# Mutations in an antibody Fv against a Paenibacillaceae helix-turn-helix transcriptional regulator

Target sequence: MEKVNIETNFERLAEKHRLTQREKEILSYWMRDYDYKHIGILLGISHHTVKVHISRINLKLQVNSKASLILKLISA

Starting Fv, numbered sequentially along each chain: VH: EVQLVESGGGLVQPGGSLRLSCATSGYISIFSFFHWMRQAPGKGLEWVAGIELLSLSTSHNQRFMDRFTISVDKSTSTAYMQMNSLRAEDTAVYYCARDNAGLFSKRPFALAVWGQGTLVTVSS VL: DIQMTQSPSSLSASVGDRVTITCRASQDVSKFVNWYQQKPGKAPKLLIYYTDNLESGVPSRFSGSGSGTDYTLTISSLQPEDFATYYCQQVYSATLTFGQGTKVEIK

A model of the two together, with the target as the first chain:
């Protein structure tokens, strides 16, 4: 299993879909299974703002669930 | 066999500056954080700062954030800490460490890999 | 910042003893607590992450437990090589903090 391939896919998708630096931060935590509240604590923002960012990430990556996001990262 | 090697420590006068380096060998996940800790002689561990490789986002212990700056060069897999306006109380062994975070795990900040430490002595 | 208070600050015990070290956080840290062992002149070594997960290569006599503000490291049967200082660390907040350490001496 090539961890470099998954990380390269993350960077490629982030660049292709123009994820902001904040969106990359939130995405990395969310893929590590942190919930909205804890991500907010780590980044000094409300969990509602975290939800908004995750919605924008889903829109940019053309996915509608965490499962489809995961599939896109591992299969891209 | 991932290894971390600190360098850049030494003797410096109060008010001086040093740049610490933390070089890594082997593979590093872009989801990993580099962290700097310090330990004054005979004292406990104190976290100084951390940086995520993916986003270059930093976090800092407020006690040091105006004097110490952390950065990373992704191309050389090297973390740095610039220390300015050094004081006698900054005398310590400085360690770099990183987690073995993977995607889908809550291992960020579980500091599994440590360097050997580099001594900084601030003395007139 | 979240304060981590360890007790005791030091202890002496015999080989074979059960040793318990406690760590109290100034607020709920939701099990985001790690434990480290440090021997003189060496870098710290990760023992336990996320309260109760044993790091690879760490002997099974080490275990962790806790929730909320109260966390415990247990050594079920102390061995001579366990002479060291032990640190807890909260990793719940963006500012990581260590406890002050517990020195374990073999009697």
């Amino acid at each position: 299993m090539e961890k470099v391939n998954i990380e390269t896919n993350f960077e490629r998708l982030a660049e292709k879909h123009r994820l902001t630096q904040r969106e990359k931060e939130i995405l990395s935590y969310w893929m590590r299974d942190y919930d909205y509240k804890h991500i907010g604590i780590l980044l000094g923002i409300s969990h509602h703002t975290v939800k908004v960012h995750i919605s924008r990430i889903n829109l940019k990556l053309q996915v509608n669930s965490k499962a489809s996001l995961i599939l896109k990262l591992i299969s891209a | 066999e991932v290894q971390l090697v600190e360098s850049g420590g030494g003797l410096v006068q109060p008010g001086g500056s040093l740049r610490l380096s933390c070089a890594t060998s082997g593979y590093i996940s872009i989801f990993s954080f580099f962290h700097w800790m310090r330990q004054a002689p005979g004292k406990g561990l104190e976290w100084v700062a951390g940086i995520e490789l993916l986003s270059l986002s930093t976090s800092h212990n407020q006690r040091f954030m105006d004097r110490f700056t952390i950065s990373v060069d992704k191309s050389t897999s090297t973390a740095y800490m610039q220390m300015n306006s050094l004081r006698a109380e900054d005398t310590a062994v400085y360690y770099c460490a990183r987690d073995n975070a993977g995607l889908f795990s809550k291992r960020p900040f579980a500091l599994a890999v440590w360097g050997q430490g580099t001594l900084v002595t601030v003395s007139s | 910042d979240i304060q981590m208070t360890q007790s005791p600050s030091s202890l002496s015990a015999s080989v074979g003893d059960r040793v318990t070290i406690t760590c109290r956080a100034s607020q709920d840290v939701s099990k985001f607590v790690n434990w480290y062992q440090q021997k003189p002149g060496k870098a710290p070594k990760l023992l336990i992450y996320y309260t109760d997960n044993l790091e690879s290569g760490v002997p099974s006599r080490f275990s962790g437990s806790g929730s909320g503000t109260d966390y415990t490291l247990t050594i079920s049967s102390l061995q001579p090589e366990d002479f060291a200082t032990y640190y807890c660390q909260q990793v719940y907040s963006a500012t990581l903090t260590f406890g002050q350490g517990t020195k374990v001496e073999i009697k």

All structures and binding effects described here were predicted by computation, and none was measured.

## Design 1: heavy F33L + heavy L103F + heavy F109L + light F32R

In the starting design, heavy Phe33 grazed target Tyr29 and Arg32, heavy Leu103 touched target Met31, heavy Phe109 met target Tyr29, and light Phe32 lay against target Tyr34 and His38. Predicted affinity was much lower after these mutations. The complex could not be modelled reliably, and no single mutation could be blamed.

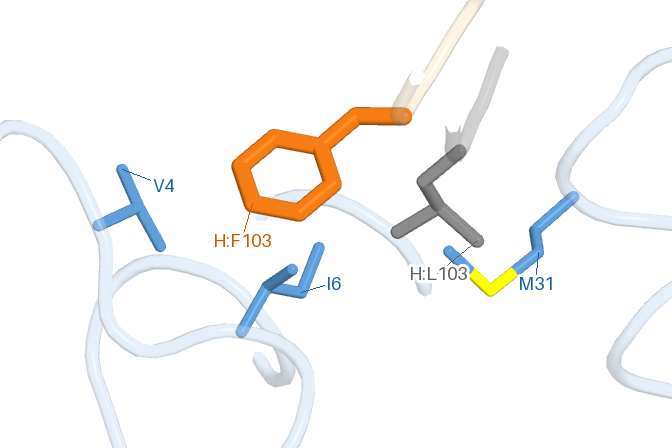
Heavy L103F near target Val4, Ile6 and Met31, with the old side chain gray, the new one orange and target residues blue. The close-ups each come from a single predicted structure, whose polar contacts are dashed; the text counts only contacts that most of the models share.

## Design 2: heavy I30M

Heavy Ile30 in CDR-H1 touched target Glu7 and Glu11, and its backbone hydrogen-bonded to Glu7. Methionine had a negative predicted effect. It kept the Glu7 interactions but lost Glu11, while heavy Tyr27 left target Lys3 and heavy Phe31 gained target Ile6. In this setting, the flexible side chain may have seated the loop less well.

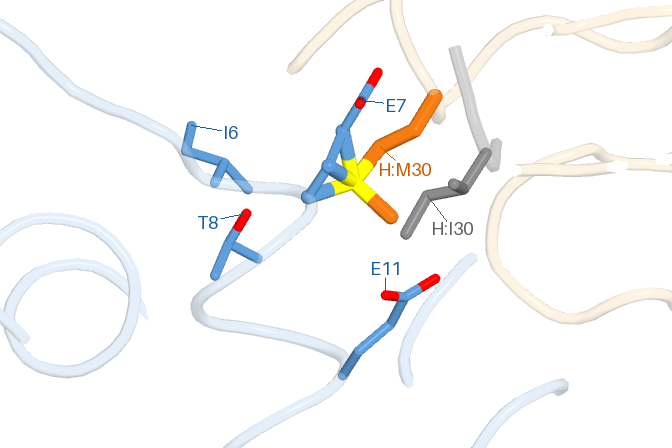
Heavy I30M with target Ile6, Glu7, Thr8 and Glu11.

## Design 3: heavy F31G + heavy L103R + heavy S105R + heavy P108L

Heavy Phe31 contacted target Glu7, Phe10, Ser28 and Arg32. In CDR-H3, Leu103 touched target Met31, Ser105 brushed target Arg32, and Pro108 met target Arg32 and Tyr34. Predicted affinity was essentially unchanged, and the starting design remained the running best.

The binder shifted and lost its CDR-H1 hydrogen bonds to target Glu7. Heavy Gly31 kept only a backbone bond to target Arg32, and heavy Arg103 made little contact. Heavy Arg105 and Leu108 both engaged target Tyr34, the latter also reaching Leu42, so gains may have offset losses.

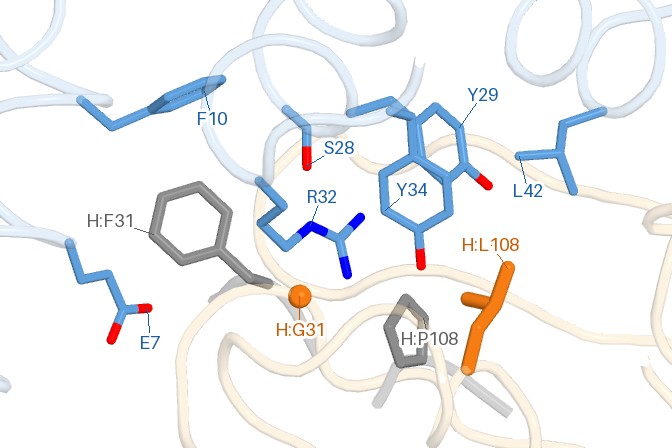
Heavy F31G + P108L with target Glu7, Phe10, Ser28, Tyr29, Arg32, Tyr34 and Leu42.

## Design 4: heavy L54V

Heavy Leu54 in CDR-H2 rested on target Phe10. The predicted effect of valine was neutral, and leucine was retained. Valine still reached Phe10, suggesting that a smaller hydrophobic side chain sufficed.

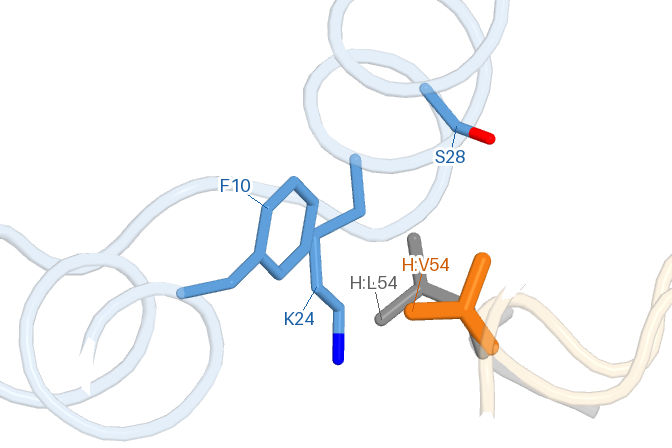
Heavy L54V with target Phe10, Lys24 and Ser28.

## Design 5: heavy I30W + heavy L54E + heavy S105E + light Y92I

Heavy Ile30 met target Glu7 and Glu11, heavy Leu54 met target Phe10, heavy Ser105 grazed target Arg32, and light Tyr92 contacted target His38 and Ile41. The predicted effect was strongly negative. No dependable binding mode emerged. Placing a charge beside Phe10 may have contributed, but the mutations could not be separated.

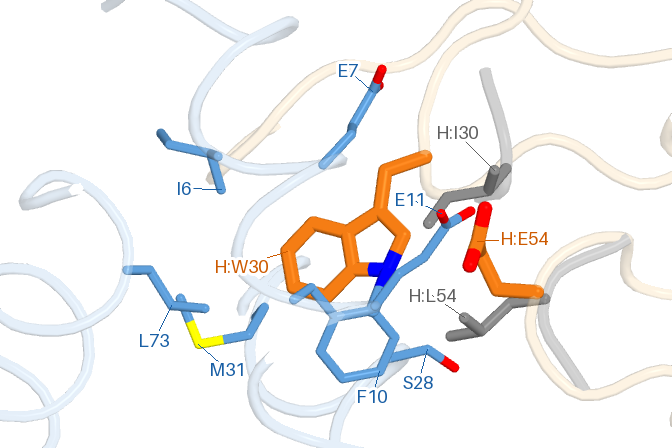
Heavy I30W + L54E with target Ile6, Glu7, Phe10, Glu11, Ser28, Met31 and Leu73.

## Design 6: light Y92A

Light Tyr92 in CDR-L3 lay against target His38 and Ile41, with a backbone hydrogen bond to His38. Alanine gave a much lower predicted affinity. The bond disappeared, leaving only glancing contact with target His38, Ile41 and Leu42. The ring probably both covered this helix and held the backbone in place.

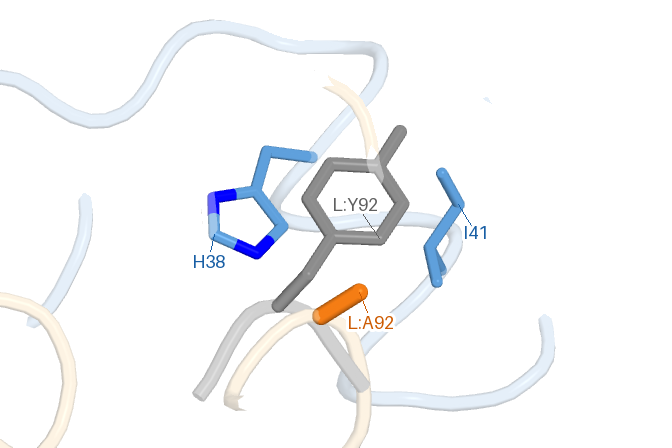
Light Y92A with target His38 and Ile41.

## Design 7: heavy S105N

Heavy Ser105 only skimmed target Arg32. With asparagine, predicted affinity was lower. The new residue found no stable partner, heavy Phe104 lost target Met31, and heavy Ile30 lost its bond to target Glu7. The cost may therefore have arisen indirectly, through loop positioning.

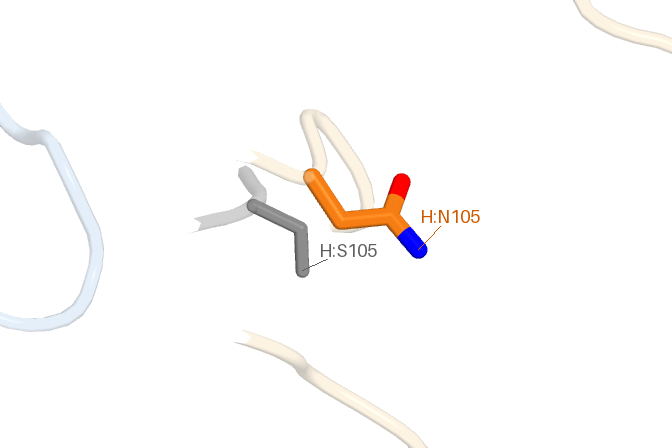
Heavy S105N, with the old binder superimposed on the new pose and no target residue near enough to draw.

## Design 8: heavy L103W

Heavy Leu103 sat against target Met31. The predicted effect of tryptophan was negative. It kept Met31 and added target Ile6, so the contacts did not explain the decline.

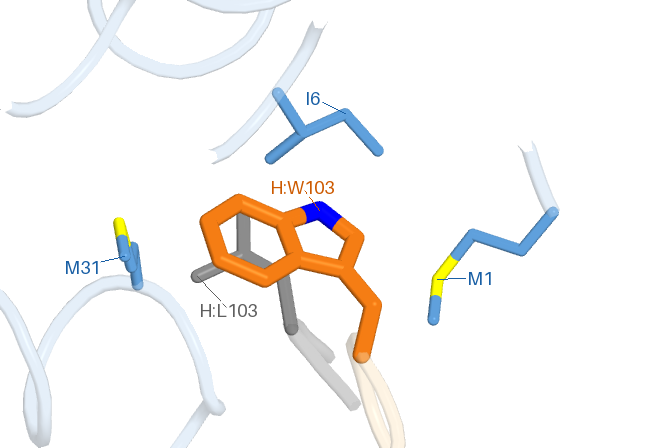
Heavy L103W with target Met1, Ile6 and Met31.

## Design 9: light Y92R

Arginine replaced the tyrosine that covered target His38 and Ile41. Predicted affinity was lower. The backbone bond to His38 and the Ile41 contact survived, but packing against His38 was lost, and light Phe32 left target Tyr34. Gains elsewhere, including a salt bridge from heavy Asp99 to target Arg32, evidently fell short. A long side chain seemed only a partial substitute for the ring.

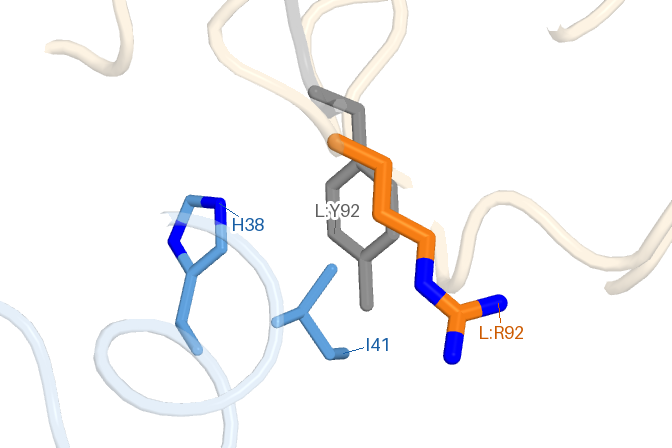
Light Y92R with target His38 and Ile41.

## Design 10: heavy S55V

Heavy Ser55 in CDR-H2 touched target Glu25 and made a backbone hydrogen bond to target Gln21. Valine gave a higher predicted affinity, and this design became the running best. The bond was lost, but valine nestled against target Gln21, Lys24 and Glu25. These polar residues have nonpolar stems, which probably suited a small branched side chain.

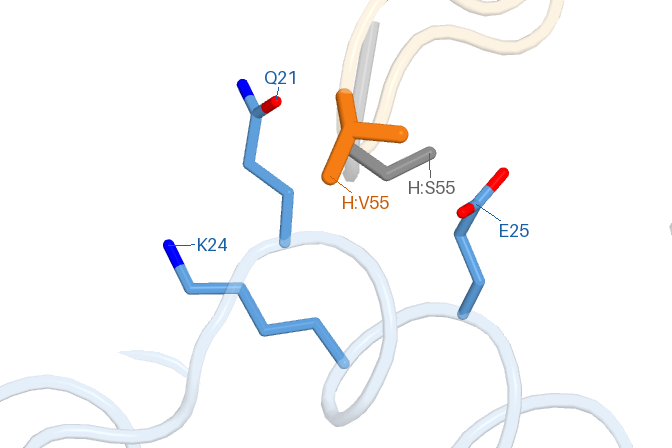
Heavy S55V with target Gln21, Lys24 and Glu25.

## Design 11: heavy Y27F + heavy E52R + heavy K106Q + light Y92V

In the running best, heavy Tyr27 hydrogen-bonded to target Glu7, heavy Glu52 lay near the like-charged target Glu25, heavy Lys106 touched target Asp33, and light Tyr92 held target His38 and Ile41. Together the mutations had a strongly negative predicted effect.

Heavy Arg52 gained a salt bridge to Glu25 and a hydrogen bond to target Tyr29, and heavy Gln106 bonded to the backbone of target Arg32. However, heavy Phe27 lost the Glu7 bond and light Val92 lost His38. The latter loss echoed light Y92A, although its share was not isolated.

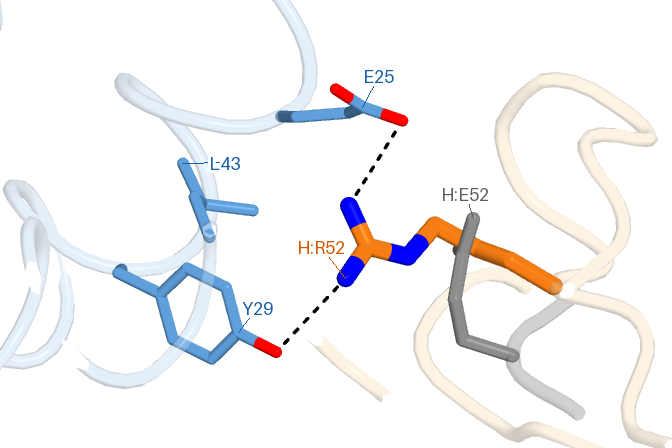
Heavy E52R with target Glu25, Tyr29 and Leu43.

## Design 12: light A94P

Light Ala94 in CDR-L3 had only marginal contact with target Leu42. The predicted effect of proline was positive, and it joined heavy S55V in the running best. Its ring settled against target Ile41 and Leu42, while heavy Phe109 regained target Tyr29. Proline probably supplied nonpolar surface to this hydrophobic patch and may have stiffened the loop.

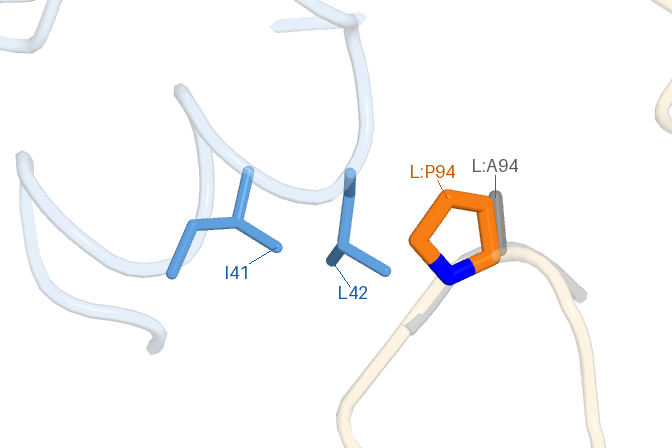
Light A94P with target Ile41 and Leu42.

## Design 13: heavy F31G + heavy F33Q + heavy S57R + heavy L103H

Heavy Phe31 touched target Glu7 and Phe10, heavy Phe33 grazed target Tyr29 and Arg32, and heavy Ser57 brushed target Glu25. Heavy Leu103 now contacted target Ile6, Phe10, Ser28 and Met31. Predicted affinity was lower than for the running best.

Heavy Gly31 kept only its backbone bond to Arg32, and heavy Gln33 and His103 had no lasting contacts. Heavy Arg57 formed a salt bridge with Glu25 but approached the like-charged target Arg22. Lost hydrophobic packing plausibly outweighed the new ion pair.

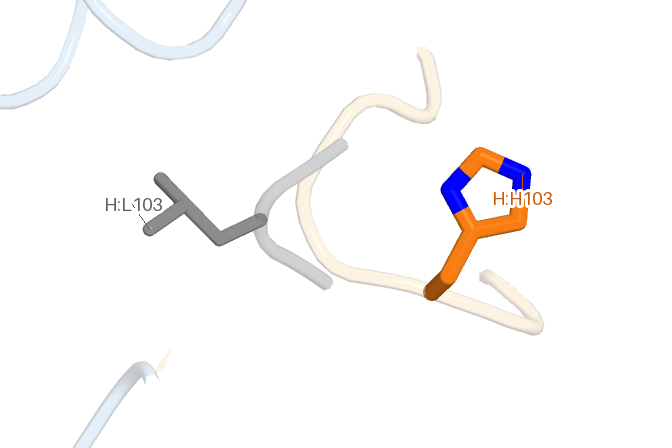
Heavy L103H, with the old binder overlaid on the new pose and no target residue within drawing range.

## Design 14: heavy I30M + heavy E52N + heavy F109N + light F32Y

Heavy Ile30 contacted target Glu7 and Glu11, heavy Glu52 remained near target Glu25, heavy Phe109 touched target Tyr29 and Leu42, and light Phe32 met target Tyr34 and His38. Predicted affinity was higher, and all four mutations entered the running best.

Heavy Met30 lost the backbone bond to Glu7 but spanned target Glu7, Phe10 and Glu11. Heavy Asn52 removed a negative charge beside Glu25, and light Tyr32 kept the old contacts. Heavy Asn109 made no steady contact, while heavy Phe33 took up Tyr29 and heavy Gly102 gained a backbone bond to target Arg32. Relief of repulsion may have helped, but no mutation could be credited individually, and I30M alone had been unfavorable.

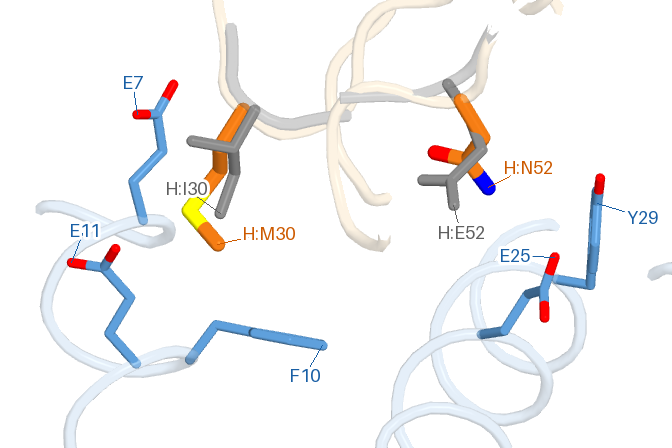
Heavy I30M + E52N with target Glu7, Phe10, Glu11, Glu25 and Tyr29.

## Design 15: heavy S29P

Heavy Ser29 hydrogen-bonded to target Glu7. Proline left predicted affinity about the same and was not carried forward. It made only faint contact with Glu7, suggesting that this bond was dispensable or that added rigidity compensated.

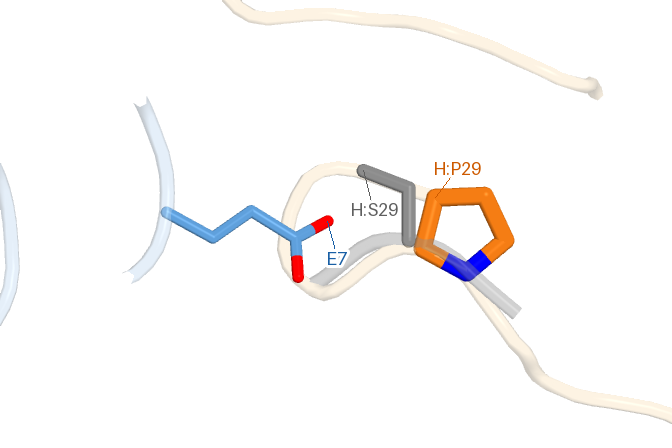
Heavy S29P with target Glu7.

## Design 16: heavy L54R

Heavy Leu54 lay against target Phe10 and Lys24. With arginine, predicted affinity was much lower. It formed salt bridges with target Glu7 and Glu11, but the binder shifted, and heavy Phe31 moved from target Ile6 and Phe10 toward Ser28, Met31 and Arg32. Exposed ion pairs were probably a poor exchange for covering Phe10.

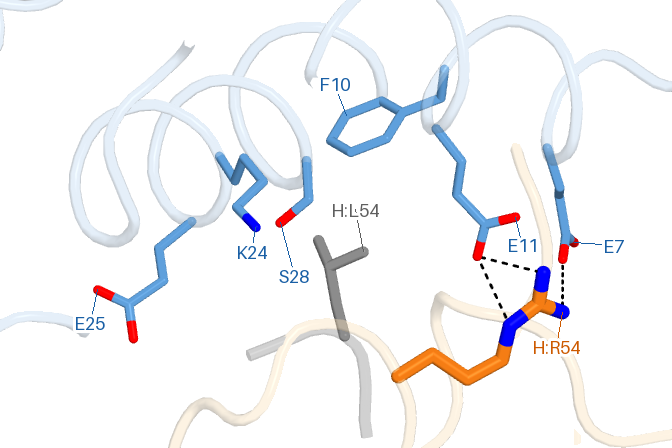
Heavy L54R with target Glu7, Phe10, Glu11, Lys24, Glu25 and Ser28.

## The resulting design and the target's preferences

Design 14 was the best overall, carrying heavy I30M + E52N + S55V + F109N and light F32Y + A94P. Its predicted affinity was much higher than that of the starting design, and its interface was modelled with confidence.

Final sequence: VH: EVQLVESGGGLVQPGGSLRLSCATSGYISMFSFFHWMRQAPGKGLEWVAGINLLVLSTSHNQRFMDRFTISVDKSTSTAYMQMNSLRAEDTAVYYCARDNAGLFSKRPNALAVWGQGTLVTVSS VL: DIQMTQSPSSLSASVGDRVTITCRASQDVSKYVNWYQQKPGKAPKLLIYYTDNLESGVPSRFSGSGSGTDYTLTISSLQPEDFATYYCQQVYSPTLTFGQGTKVEIK

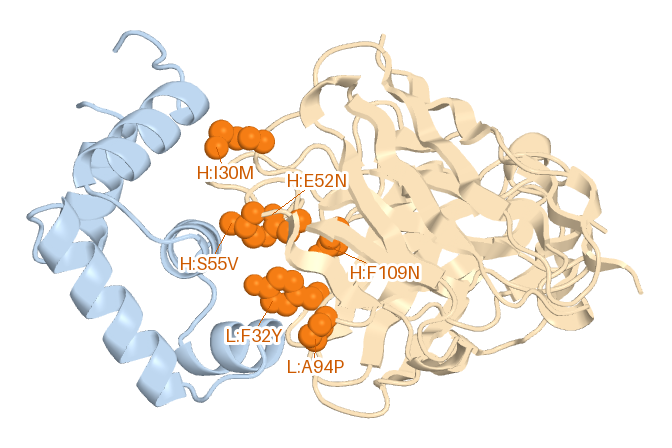
The whole final complex, with the target pale blue, the binder pale orange and side chains that differ from the start as orange spheres.

The predictions favored hydrophobic cover over target Ile6, Phe10 and Met31, supplied by heavy Met30, Phe31, Leu54, Leu103 and Phe104, the last also reaching target Ile70 and Ile74. They favored leucine or valine at heavy 54, leucine over tryptophan at heavy 103, and valine over serine at heavy 55. Along target Tyr34, His38, Ile41 and Leu42, they favored rings: an aromatic residue at light 32, tyrosine at light 92 and proline at light 94. Hydrogen bonds to target Glu7, Glu25 and Arg32 completed the interface, and a neutral residue at heavy 52 was favored only as part of a combination.

The predictions argued against shrinking light Tyr92 or replacing it with arginine, against asparagine at heavy 105, and against a charge at heavy 54. No design that gained a salt bridge improved predicted affinity, whereas both beneficial single mutations added compact nonpolar side chains.